Substitutions in a minibinder against a bacterial plasmid stabilization protein

Target sequence: MRLQWSGKALSDLVRLHEFLAAVNKPAAARVVKSLTAATAGLIANPRIGEKREEFEPGEVRRILVGQYEMRYEIVESTVYVLRLWHTREER

Starting binder sequence: MEEARRKVARVLRLLRERGSGRDYERFRRVLERLLARFERRARENGSDPYFQARLQLFLQLLTTIAFDVARGRVDPDIPDSFERLLRPQ

All structures and binding effects below were computed rather than measured, so experiments might show otherwise.

Variant 1. Binder threonine 63, in helix 3 and without steady target contact, was changed to aspartate. Predicted affinity rose, and this variant became the template. Asp63 made no steady contact either, but binder Ser81 now met target Val14 and binder Arg84 met target Arg15, suggesting an indirect effect.

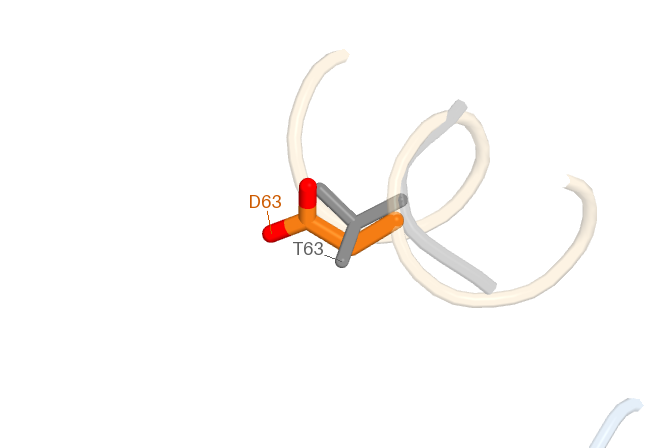
Threonine 63 to aspartate, with no target residue near enough to draw; close-ups show old side chains gray, new ones orange and target residues blue. Only one of the repeated predictions is pictured each time, with dashes for its possible hydrogen bonds; the discussion ignores those that don't recur across predictions.

Variant 2. The substitutions were glutamine 56 to tryptophan, phenylalanine 67 to histidine, aspartate 75 to histidine and arginine 87 to lysine. The originals touched target Val32 and Thr36, Gln4, Gly7, and Glu18, respectively. The variant was inferior by the score. Trp56 additionally reached target Trp5 and Leu13, but His67 left Gln4 and Lys87 lost the Glu18 salt bridge, perhaps outweighing that gain.

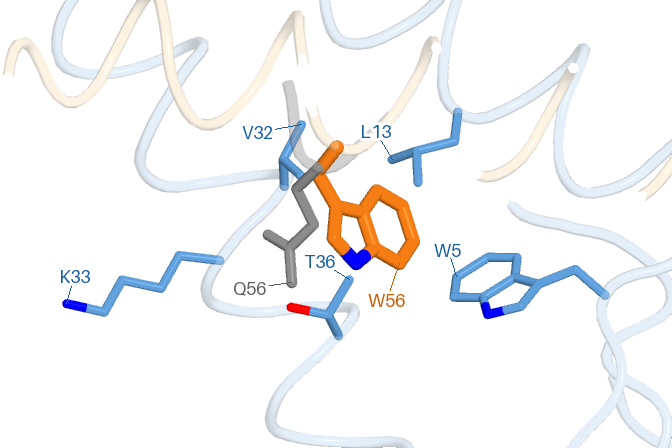
Glutamine 56 to tryptophan, with target Trp5, Leu13, Val32, Lys33 and Thr36.

Variant 3. Arginine 84 in helix 4, which lay against target Val14 and Arg15 and formed a salt bridge with Glu18, became lysine. Predicted affinity fell sharply. Lys84 kept only Val14, although binder Arg54 picked up Glu18. Positive charge alone seemed insufficient; arginine's reach and broad guanidinium group probably mattered.

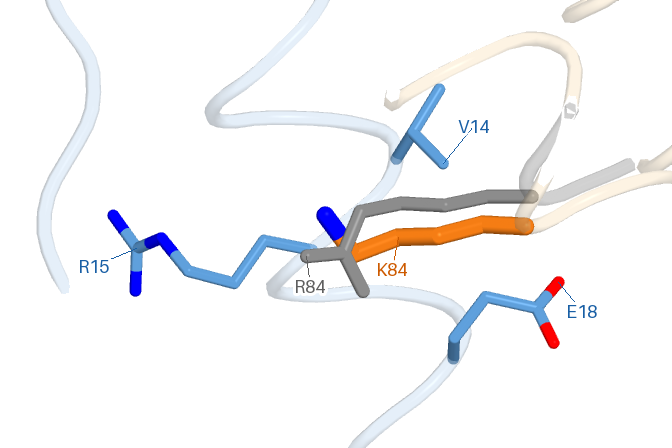
Arginine 84 to lysine, with target Val14, Arg15 and Glu18.

Variant 4. This combined leucine 57 to proline, leucine 61 to valine, threonine 64 to valine and aspartate 75 to glutamate. Leu57 had covered target Leu13, Val14, His17 and Val32; Leu61 and Thr64 met Leu10, Thr64 also hydrogen-bonded to Gln4 and the Trp5 backbone, and Asp75 touched Gly7. Predicted affinity was far lower, with no reliable complex modelled. Proline may have disrupted helix 3, and valine lacks threonine's hydroxyl.

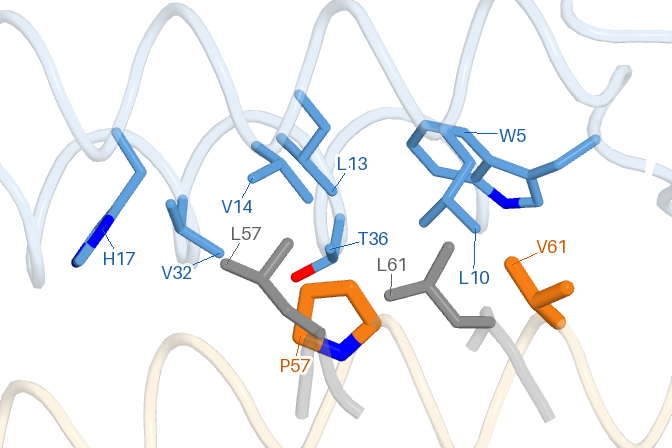
Leucine 57 to proline and leucine 61 to valine, with target Trp5, Leu10, Leu13, Val14, His17, Val32 and Thr36.

Variant 5. Aspartate 80, which grazed target Arg15 from helix 4, became glutamate. Predicted affinity was essentially unchanged, and the template stayed. Glu80 made no steady contact, consistent with a peripheral position.

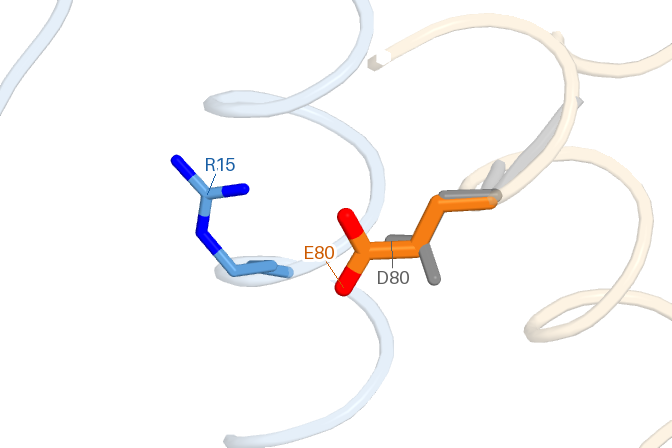
Aspartate 80 to glutamate, with target Arg15.

Variant 6. Phenylalanine 67, resting on target Gln4 from helix 3, became isoleucine. The score was about level, and the substitution was not kept. Ile67 still touched Gln4, so the ring appeared dispensable.

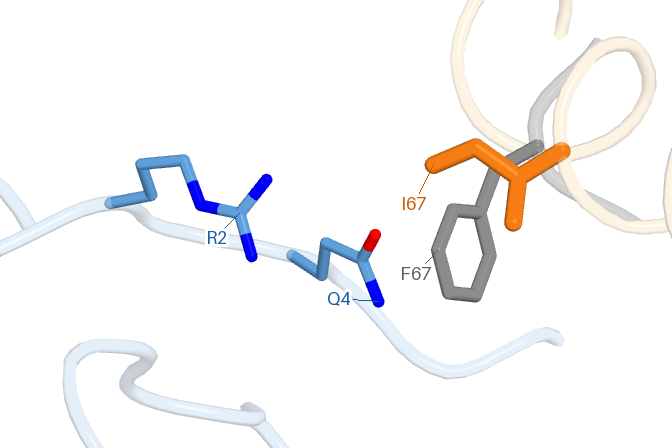
Phenylalanine 67 to isoleucine, with target Arg2 and Gln4.

Variant 7. Helix 3 received proline 49 to phenylalanine, tyrosine 50 to tryptophan, alanine 53 to leucine and phenylalanine 67 to histidine. Pro49 had brushed target Ala29, Tyr50 met His17, Ala21 and Lys25, Ala53 met Ala29 and Val32, and Phe67 met Gln4. The variant was far inferior by the score. Its placement was uncertain; the added bulk may have crowded the target helix around Ala29.

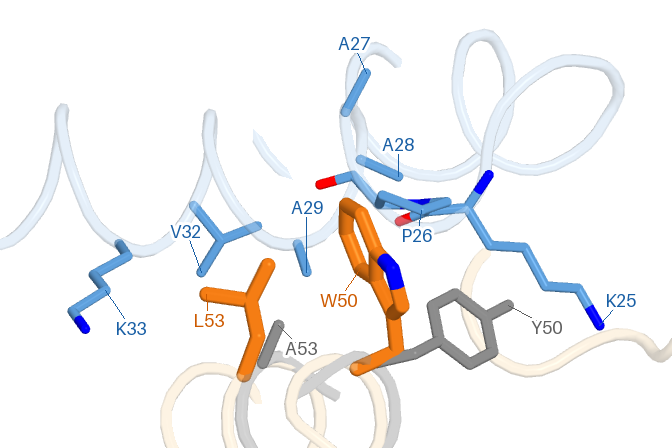
Tyrosine 50 to tryptophan and alanine 53 to leucine, overlaid on the template's pose, with target Lys25 through Ala29, Val32 and Lys33.

Variant 8. The substitutions were glutamine 56 to phenylalanine, glutamine 60 to glutamate, arginine 71 to glutamate and arginine 84 to isoleucine. Gln56 had touched target Val32 and Thr36, Gln60 Leu10 and Thr36, and Arg84 Val14, Arg15 and Glu18; Arg71 had no steady partner. Predicted affinity fell steeply. Phe56 kept its position's contacts, but Glu60 lost the Thr36 hydrogen bond, and positions 84 and 87 both lost salt bridges to Glu18, plausible contributors to the drop.

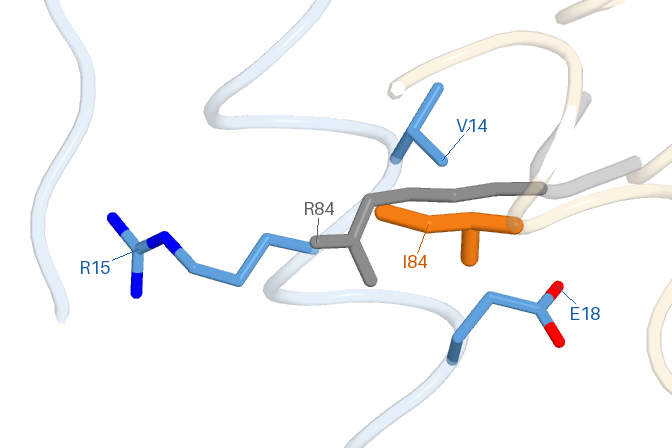
Arginine 84 to isoleucine, with target Val14, Arg15 and Glu18.

Variant 9. Leucine 57 to tyrosine and glutamine 60 to phenylalanine altered residues contacting the target's hydrophobic patch, from Leu10 to Val32. Phenylalanine 67 to tyrosine and arginine 84 to asparagine altered partners of target Gln4 and Glu18. Predicted affinity was much lower, and no dependable binding mode emerged. Central crowding or the removal of Arg84 could have been responsible.

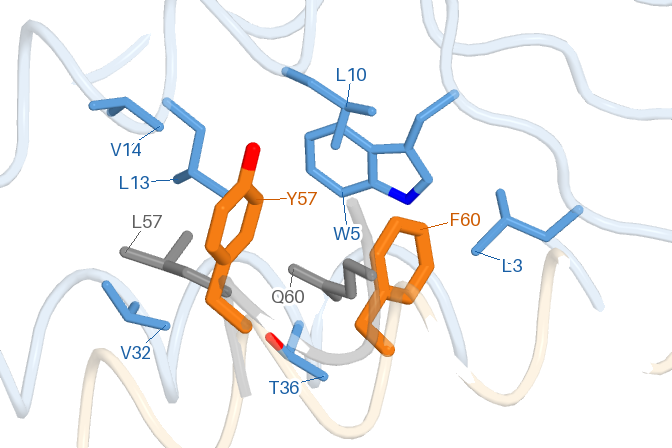
Leucine 57 to tyrosine and glutamine 60 to phenylalanine, with target Leu3, Trp5, Leu10, Leu13, Val14, Val32 and Thr36.

Variant 10. Serine 81, against target Val14 in the template, became valine. The variant was markedly inferior by the score. Val81 added target Ser11, but binder Asp77 lost Ser11 and its Lys8 salt bridge, and Asp75 left Gly7. The branched side chain probably nudged helix 4 out of place.

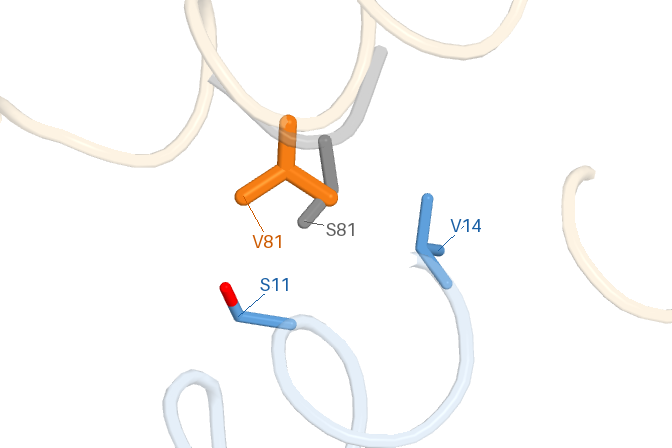
Serine 81 to valine, with target Ser11 and Val14.

Variant 11. This combined tyrosine 50 to leucine, alanine 53 to glutamate, arginine 54 to alanine and serine 81 to isoleucine. Tyr50 and Arg54 had shared target His17, Ala53 faced Ala29 and Val32, and Ser81 faced Val14. Predicted affinity fell greatly, leaving no trustworthy complex. Charge against a nonpolar surface at 53 and bulk at 81 were possible causes.

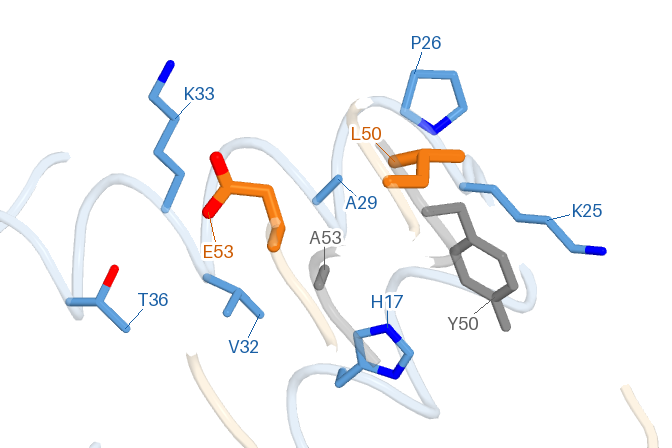
Tyrosine 50 to leucine and alanine 53 to glutamate, with target His17, Lys25, Pro26, Ala29, Val32, Lys33 and Thr36.

Variant 12. Glutamine 60 in helix 3, which touched target Leu10 and hydrogen-bonded to Thr36, became leucine. Predicted affinity was higher, making this the template. Leu60 nestled against target Trp5 and Leu10, and nonpolar packing there apparently outweighed the lost hydrogen bond.

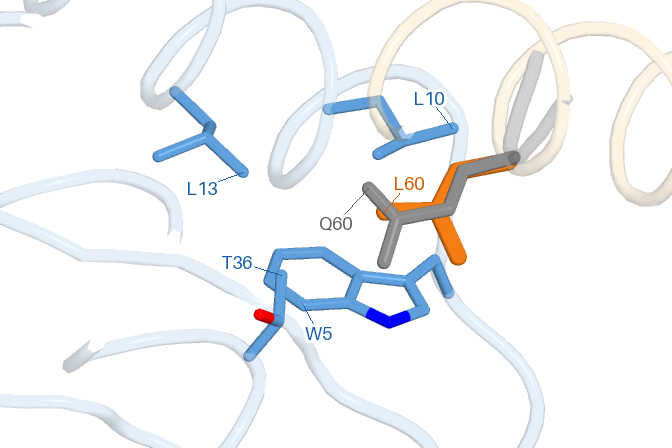
Glutamine 60 to leucine, with target Trp5, Leu10, Leu13 and Thr36.

Variant 13. The substitutions were glutamate 25 to arginine, isoleucine 65 to alanine, phenylalanine 82 to methionine and glutamate 83 to glutamine, all at positions without steady target contact. The variant was superior by the score and became the template. The new residues also stayed off the target. Binder Thr64 hydrogen-bonded to target Gln4, and Asp77 replaced Asp75 against Gly7, but the contacts did not clearly explain the gain.

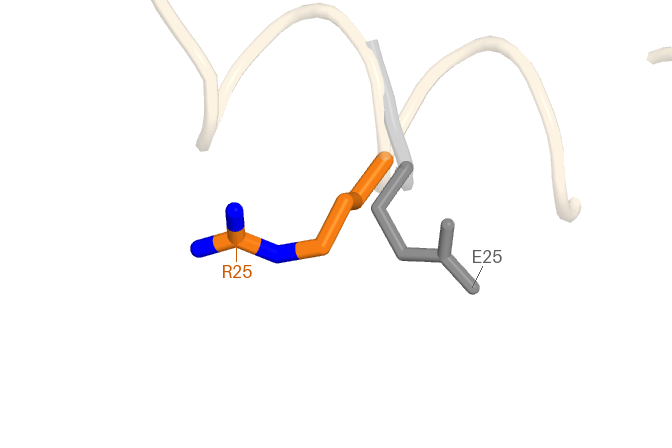
Glutamate 25 to arginine, with no target residue near enough to draw.

Variant 14. This combined leucine 60 to phenylalanine, aspartate 75 to leucine, aspartate 80 to lysine and arginine 84 to lysine. Leu60 had touched target Trp5 and Leu10, Asp75 skimmed Gly7 and Lys8, Asp80 had no steady partner, and Arg84 met Val14, Arg15 and Glu18. Predicted affinity fell. Phe60 added Thr36, but Lys84 again retained only Val14, making it a likely contributor given variant 3.

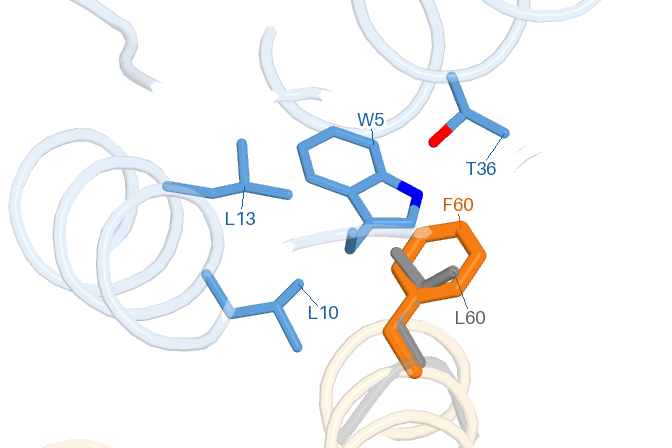
Leucine 60 to phenylalanine, with target Trp5, Leu10, Leu13 and Thr36.

Variant 15. Arginine 73, a loop residue without steady target contact, became lysine. Predicted affinity hardly moved, and the template stood. Lys73 likewise stayed clear of the target while preserving the charge.

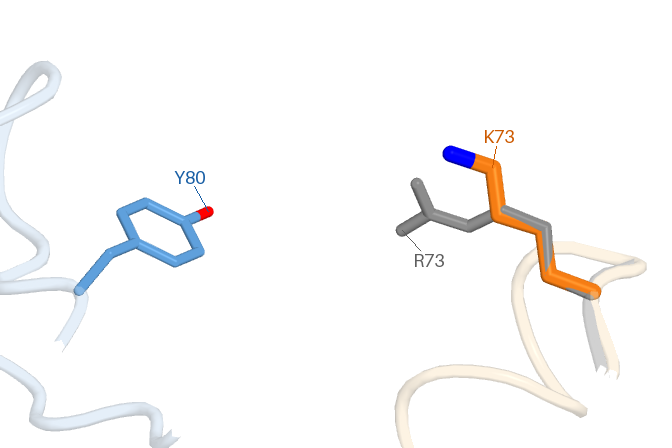
Arginine 73 to lysine, with target Tyr80.

Variant 16. The substitutions were alanine 53 to glycine, serine 81 to glutamine, arginine 84 to isoleucine and arginine 87 to phenylalanine. Ala53 had touched target Ala29 and Val32, Ser81 met Val14, and both arginines paired with Glu18. The variant was far inferior by the score and could not be placed reliably. Removing both salt bridges probably hurt, and glycine may have loosened helix 3.

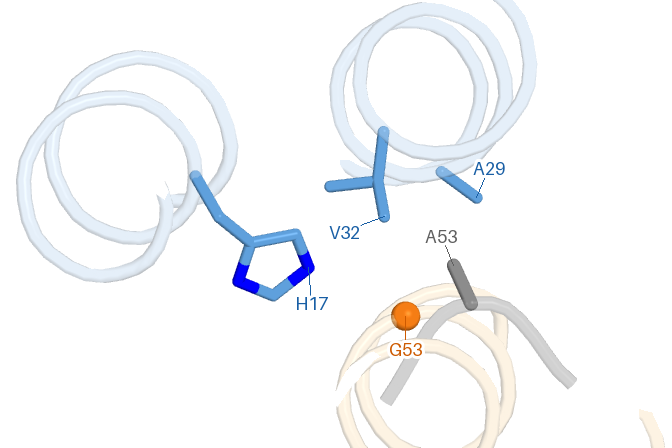
Alanine 53 to glycine, with target His17, Ala29 and Val32.

Variant 17. Helix 3 received tyrosine 50 to methionine, leucine 60 to isoleucine, aspartate 63 to glycine and phenylalanine 67 to isoleucine. Tyr50 had contacted target His17, Ala21 and Lys25, Leu60 Trp5 and Leu10, Asp63 faintly Gln4, and Phe67 Gln4 and Tyr80. Predicted affinity was lower. Met50 added Ala28 and Ile60 kept its partners, but Ile67 lacked Tyr80 and binder Thr64 lost its hydrogen bonds, perhaps because the neighboring glycine made the helix more flexible.

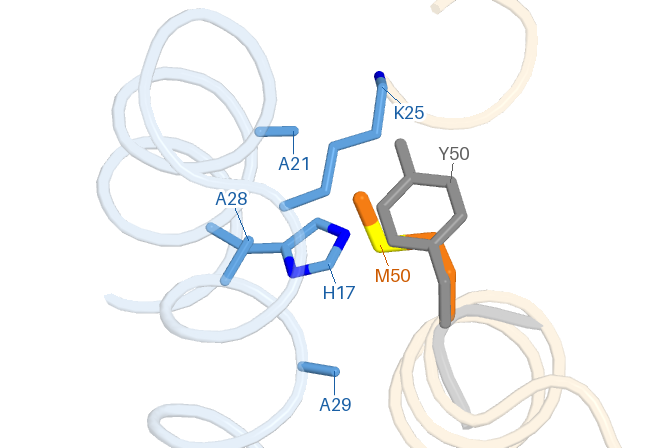
Tyrosine 50 to methionine, with target His17, Ala21, Lys25, Ala28 and Ala29.

Variant 18. This combined tyrosine 50 to leucine, alanine 53 to tyrosine, leucine 60 to valine and arginine 84 to proline, at residues whose target partners included His17, Ala29, Trp5 and Glu18, respectively. Predicted affinity fell heavily, and no convincing complex was modelled. Tyr53 may have been too large, while proline could have both bent helix 4 and cost the salt bridge.

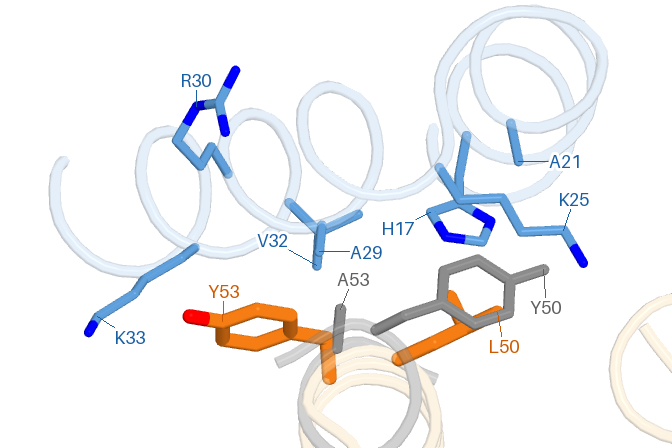
Alanine 53 to tyrosine and tyrosine 50 to leucine, with target His17, Ala21, Lys25, Ala29, Arg30, Val32 and Lys33.

Variant 13 was the best overall, far superior to the start by the score, with a confidently predicted interface. It carried Arg25, Leu60, Asp63, Ala65, Met82 and Gln83.

Final binder sequence: MEEARRKVARVLRLLRERGSGRDYRRFRRVLERLLARFERRARENGSDPYFQARLQLFLLLLDTAAFDVARGRVDPDIPDSMQRLLRPQ

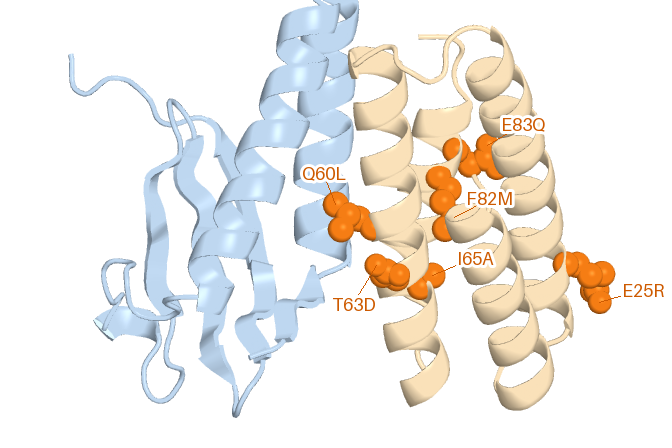
The final complex, with the target pale blue, the binder pale orange and side chains differing from the start as orange spheres.

The predictions favored a nonpolar face on binder helix 3, with leucines 57, 60 and 61 covering target Trp5, Leu10, Leu13, Val14 and Val32. Single substitutions supported leucine over glutamine at 60, small serine over valine at 81 beside target Val14, and arginine over lysine at 84 opposite Glu18, which binder Arg87 also paired with. Aspartate was preferred to threonine at 63, while 67, 73 and 80 tolerated conservative changes.

Less certainly, since they changed only in combinations, the predictions favored Tyr50 against target His17, compact Ala53 against Ala29 and Val32, and Thr64's hydroxyl for Gln4 and the Trp5 backbone. They argued against bulk at 53 or 81, losing Arg84, and introducing proline or glycine into the contacting helices.